# Designing a minibinder for a Notoacmeibacter DJ-1/PfpI protein

The binder covers a surface of loops and helices on a DJ-1/PfpI domain-containing protein from Notoacmeibacter, where tryptophans and aliphatic side chains lie among polar and charged ones.

Target sequence: MKLDTCRIGILTTDGFDAPALHAIRDELRLEGAEVRLLSLADRRIRGWSKDGWSKEEHVDMVLDEVVRTDFDMLVIPPGLIAVDALKGERFAINFIARFHAGGRVVAACGHAPILLSEAGIVRGRIVTGTRTIRNDLRNAGAFVRESGPRSDRQIVTSAGNRELPDFISAIADRFLVRDRELESA

Starting binder, 70 residues: RRRRRRSRRIVRIVARLFRRLARARERGDDDDEDDLDDLEELIAFIERNRSSFSRSILREVRKFKRRRRR

Computed backbone of the complex, before any changes:
Amino acid sequence: MKLDTCRIGILTTDGFDAPALHAIRDELRLEGAEVRLLSLADRRIRGWSKDGWSKEEHVDMVLDEVVRTDFDMLVIPPGLIAVDALKGERFAINFIARFHAGGRVVAACGHAPILLSEAGIVRGRIVTGTRTIRNDLRNAGAFVRESGPRSDRQIVTSAGNRELPDFISAIADRFLVRDRELESA
Amino acid sequence: RRRRRRSRRIVRIVARLFRRLARARERGDDDDEDDLDDLEELIAFIERNRSSFSRSILREVRKFKRRRRR
Repeated sequence: MKLDTCRIGILTTDGFDAPALHAIRDELRLEGAEVRLLSLADRRIRGWSKDGWSKEEHVDMVLDEVVRTDFDMLVIPPGLIAVDALKGERFAINFIARFHAGGRVVAACGHAPILLSEAGIVRGRIVTGTRTIRNDLRNAGAFVRESGPRSDRQIVTSAGNRELPDFISAIADRFLVRDRELESA
Repeated sequence: RRRRRRSRRIVRIVARLFRRLARARERGDDDDEDDLDDLEELIAFIERNRSSFSRSILREVRKFKRRRRR
């Protein structure tokens, strides 16, 4: 399977987009990845969709438990409410920045790319996100595109739920390119 | 107790986001389809969880919805 050796942390919190979280997690696992759900401090989080509150999800690791070498990729799913909650947490922003500084892939979809700009890692990068954050991304020095997925070195971004299958494919493809690069070095 | 603390946090986030986006749209700063989708999601949250929101927020939601019906 494409992602047999890939260890993926999905970072979200209360208010997550439940259908999107499930789609990302389930498809990455079908590709062979070890996928763990990461969150702030609570071991159970609840999502939101147009059908109301979701069933609680078990959090595999809270952020202060995570050693940065536990994962090859960090994936931040869409979800307006959850992304805004993460944006307000300095520890989460610092975690994203440190994860990227270690040379590892950070992927973000929908509203989530705003967290990459908060972490200071989008300057000079080709990125996208939902339209409502594109000016913030530009102001952070990114080269913003209106659609995704966009892969620029260790950063993978996508505009929203309509691109979700392509976002998942871009994550897998980016890992396979990274894997070949590391073997050649 | 944990559930109540989490709920208060989410309620504050939703209220803040709604006010920010609704006020920005009233100023004409953003008329994008994605902003309307975001506002509709926040309004749906507020309306499904009315007992958690202040009278002030509920009044602002009603004002916003009335303007859009005209």

All structures and binding outcomes here are computer predictions, not measurements. Each candidate mutates the baseline, the best design so far. Residues belong to the binder unless marked as the target's.

## Candidate 1

Problem: If the binder carried R6->V + L17->V + R48->V, would binding get stronger?

Solution: No, predicted binding weakens sharply. In helix 1, V6 loses arginine's salt bridge to target D14, a plausible cause. V17 keeps its partners, while V48 in helix 2 loses target G52. The baseline stays.

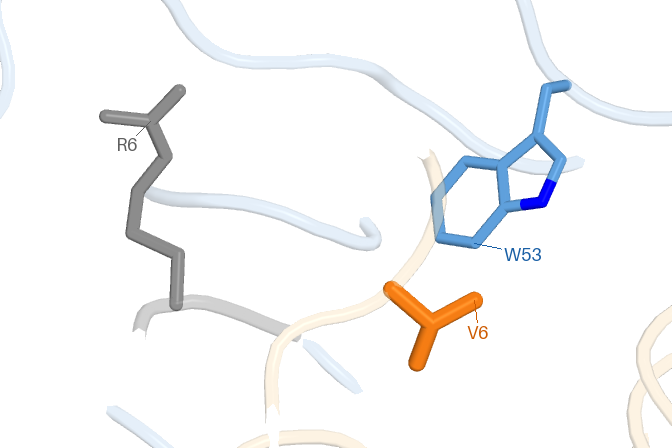
R6->V near target W53, with the old side chain gray, the new orange and target residues blue. Dashes in these pictures mark polar contacts in a single prediction; the discussion ignores those that don't recur across predictions.

## Candidate 2

Problem: How would L21->Y + D34->E + E41->L + R67->K change engagement with the target?

Solution: Predicted engagement strengthens, making this the baseline. Y21 gains a hydrogen bond to target T132, and E34 one to target T130. In helix 2, L41 lies against target W48 and S49, and probably suits that aromatic surface better than glutamate. K67 makes no lasting contact.

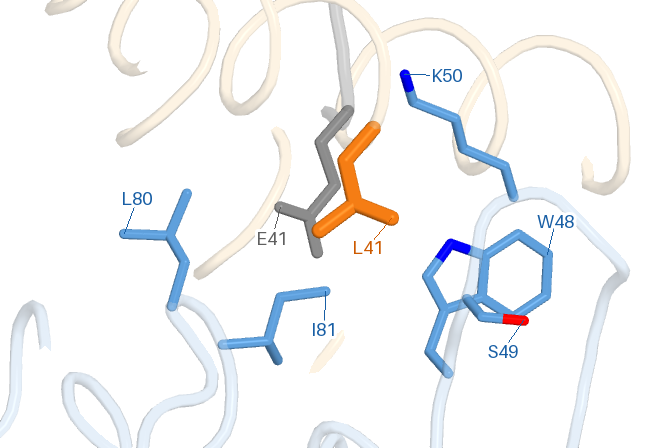
E41->L among target W48, S49 and L80.

## Candidate 3

Problem: Does R9->L + E33->Y + A44->M + F45->L hurt or help binding?

Solution: It hurts predicted binding badly and is dropped. L9 forfeits a salt bridge to target E89 and a hydrogen bond to target A85's backbone, while L45 leaves target W48. These losses apparently outweigh M44 reaching target K50 and Y33 grazing target T132.

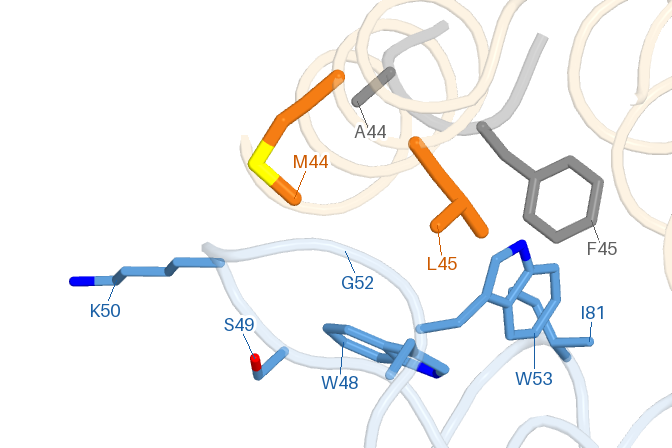
F45->L + A44->M beside target W48, K50 and W53.

## Candidate 4

Problem: Is D32->A + E34->D likely to strengthen binding?

Solution: No, it is predicted to be neutral, so the baseline stands. Loop residue A32 still rests on target R131, and the shorter D34 still hydrogen-bonds to target T130.

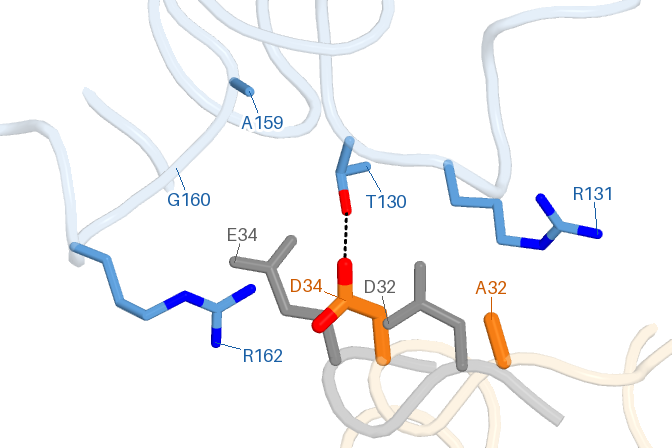
E34->D + D32->A near target T130 and R131.

## Candidate 5

Problem: With R6->L + D35->L + L41->A + F45->Y, would binding get stronger?

Solution: No, modelled binding is far weaker. L6 cannot form arginine's salt bridges to target D14 and D42, and little A41 hardly reaches target W48; both losses may matter. L35 gives up a salt bridge to target R131, while Y45 retains both target tryptophans. Nothing is kept.

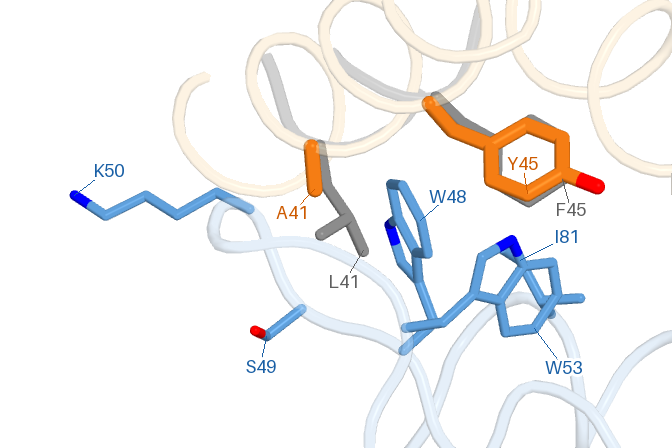
F45->Y + L41->A beside target W48 and W53.

## Candidate 6

Problem: How would I10->N + D30->W + D38->H affect engagement?

Solution: Predicted engagement weakens, and the baseline stays. Polar N10 only brushes target W53, where isoleucine sits snugly, which may explain the decline. W30 skims target R131, and H38 trades a hydrogen bond to target H111 for packing.

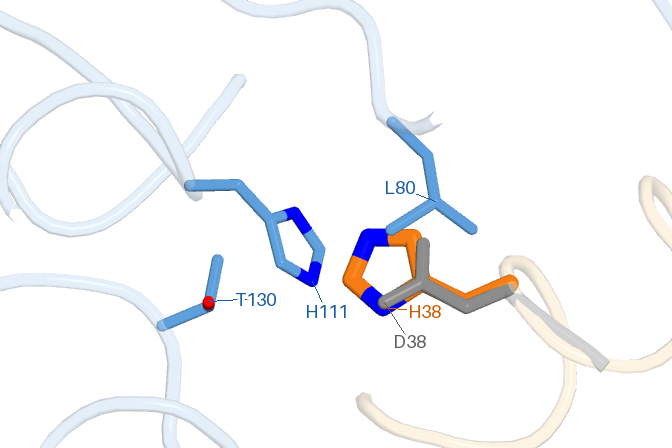
D38->H among target L80, H111 and T130.

## Candidate 7

Problem: Does I10->L + A24->M hurt or help?

Solution: It helps predicted binding and becomes the baseline. L10 preserves contact with target D14 and W53, while M24, further along helix 1, newly reaches target T132. Added packing may be responsible, though neither mutation is tested alone.

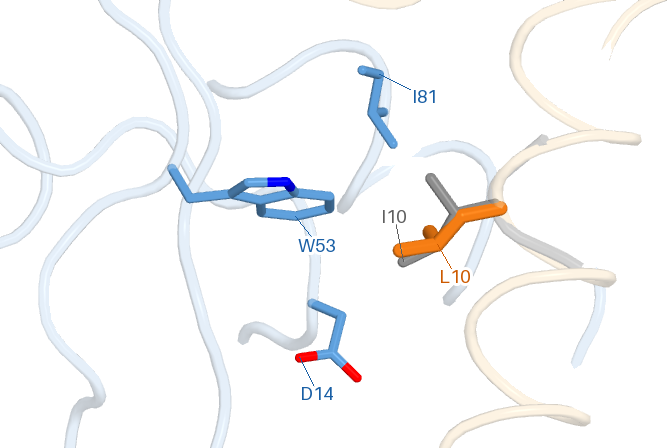
I10->L beside target D14, W53 and I81.

## Candidate 8

Problem: Is R6->K + R48->V likely to strengthen binding?

Solution: No, predicted binding is about level, and neither is kept. Lysine remains positive, preserving the salt bridge to target D14 and the hydrogen bond to target R44's backbone. V48 still leans on target W48.

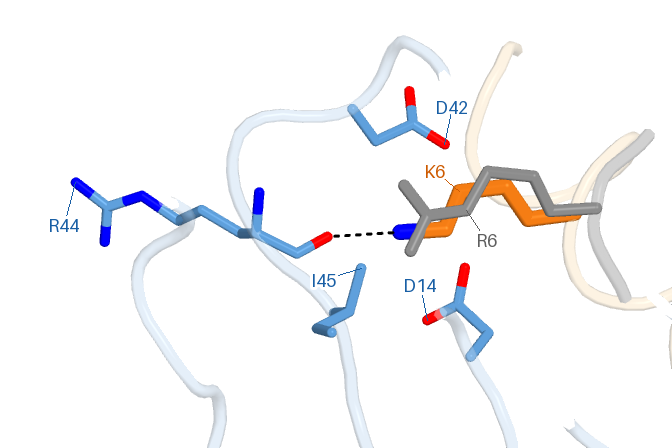
R6->K near target D14, D42 and R44.

## Candidate 9

Problem: If the binder carried S7->L + A22->V + D35->I, would it bind more strongly?

Solution: Yes, predicted binding strengthens, and these mutations carry forward. Their own contacts hardly explain it: L7 grazes target W53, V22 has no steady partner, and I35 loses a salt bridge to target R131. Neighbouring E34 gains a hydrogen bond to that residue's backbone, a possible indirect benefit.

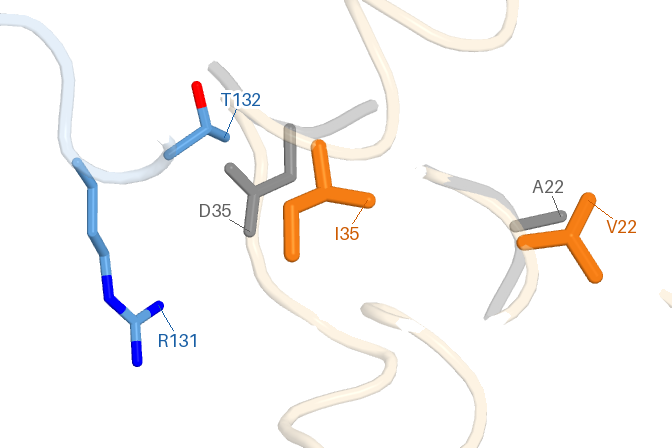
D35->I + A22->V, with target R131 and T132.

## Candidate 10

Problem: How would R2->G + R6->K + D38->I + R48->A change engagement?

Solution: Modelled engagement is essentially unchanged, so the baseline holds. Position 2 has no steady partner, K6 still pairs with target D14, and A48 still meets target W48. I38 stays against target L80 without hydrogen-bonding to target H111, suggesting that bond is dispensable.

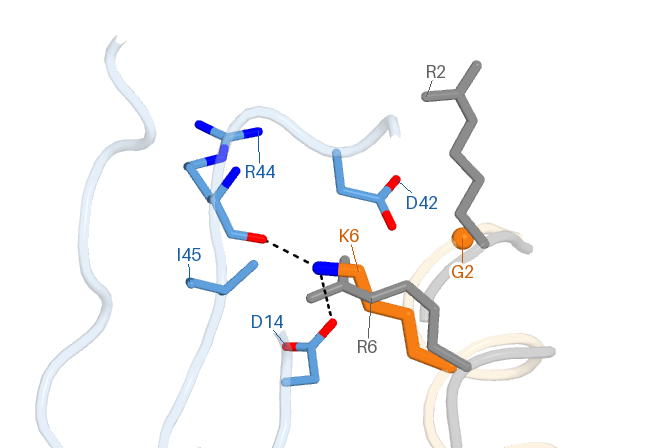
R6->K + R2->G, with target D14, D42 and R44.

## Candidate 11

Problem: Does L17->M + E34->G + D37->W + F45->W hurt or help?

Solution: It greatly hurts predicted binding and is discarded. M17 loses hydrophobic contact with target L80 and I81. G34 loses hydrogen bonds to target T130 and R131, and glycine may loosen helix 2. W37 surrenders a salt bridge to target K50, although W45 adds contact with target I81.

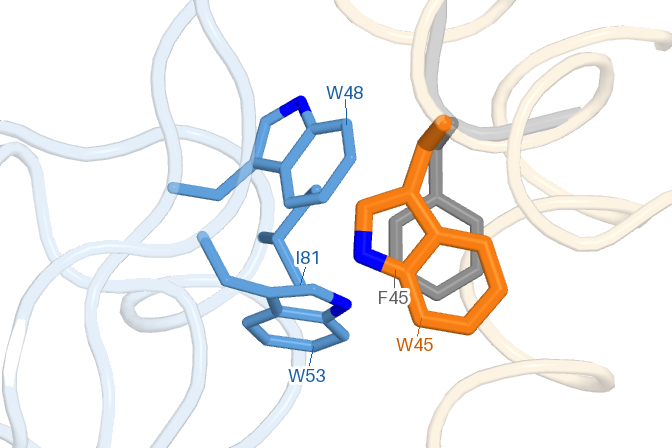
F45->W among target W48, W53 and I81.

## Candidate 12

Problem: Is R6->K + R9->F + R48->V + R70->Q likely to strengthen binding?

Solution: No, the prediction is neutral, and the baseline remains. F9 replaces arginine's polar bonds with packing against target A85, perhaps compensating for them. K6 and V48 keep their partners, and Q70 stays outside the interface.

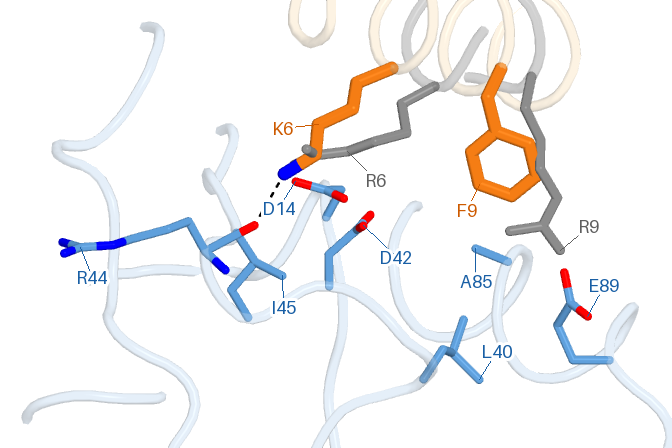
R6->K + R9->F near target D14, D42, A85 and E89.

## Candidate 13

Problem: With I13->M + Y21->Q + D32->Y + D38->M, would binding get stronger?

Solution: No, predicted binding falls steeply, so nothing is kept. The replaced residues contact target L80, D84, A85, H111, R131 and T132. This candidate cannot be placed reliably on the target, leaving its contacts and the cause uncertain.

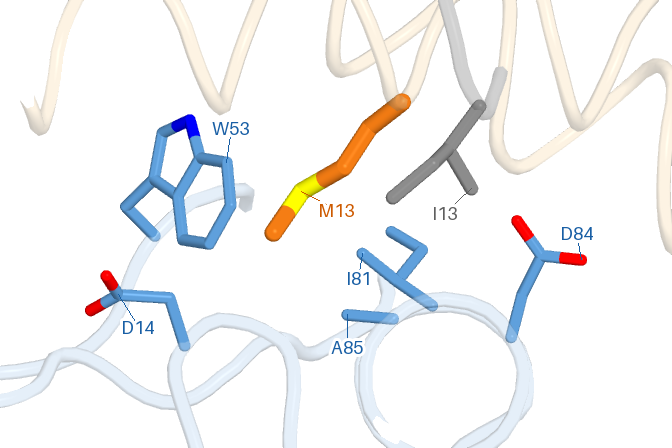
I13->M, with target I81, D84 and A85.

## Candidate 14

Problem: How would R3->E + D37->N alter engagement?

Solution: Predicted engagement barely changes, and the baseline stands. E3 turns repulsion from target R46 into a salt bridge but approaches negative target E56, while N37 loses the bridge to target K50. The effects may cancel.

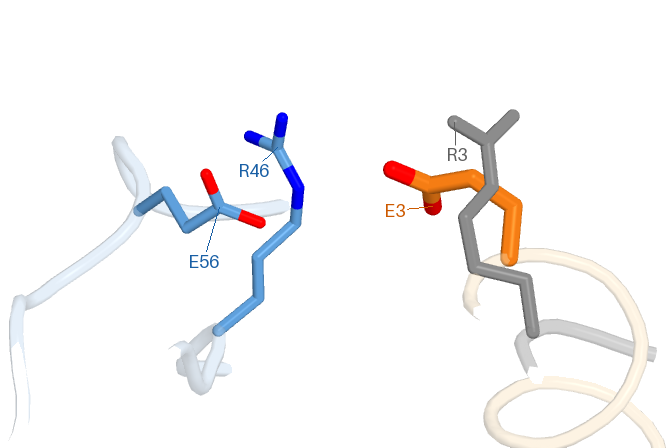
R3->E near target R46 and E56.

## Candidate 15

Problem: Does L10->F + L17->Q + I35->V + D37->F hurt or help?

Solution: It hurts predicted binding and is dropped. F10 adds target G15 and I81 as partners, and V35 still skims target T132. Polar Q17 hydrogen-bonds to target D84 but leaves target I81, and both F37 and E40 lack the baseline's salt bridges to target K50. These losses plausibly dominate.

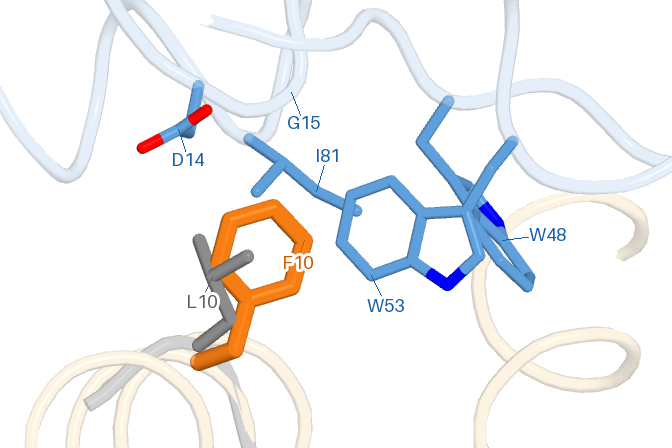
L10->F among target D14, G15, W53 and I81.

## What does this target want?

The best design is candidate 9, which includes the mutations of candidates 2 and 7. It is predicted to bind far better than the start, with a confidently modelled interface.

Final binder: RRRRRRLRRLVRIVARLFRRYVRMRERGDDDDEEILDDLELLIAFIERNRSSFSRSILREVRKFKRKRRR

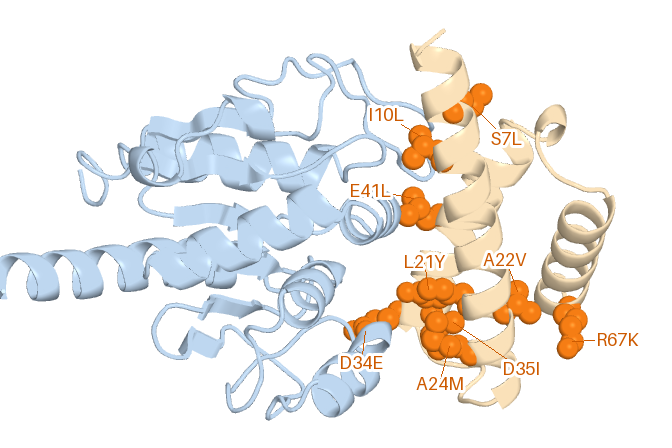
The final complex, with the target pale blue, the binder pale orange and side chains differing from the start as orange spheres.

The predictions favor a hydrophobic centre: L10, V14, L17, L41, L42 and F45 covering target W48, W53, L80 and I81, with Y21 and M24 reaching target T132. Around it, they favor arginine or lysine at position 6, facing target D14 and D42, and an acidic residue at 34 to hydrogen-bond with target T130. Position 48 tolerates small side chains, and 38 accepts isoleucine.

The predictions argue against uncharged residues at 6, polar ones at 10, replacing L17 or F45, glycine at 34 and alanine at 41. Because these mutations all come in groups, each warning remains an inference.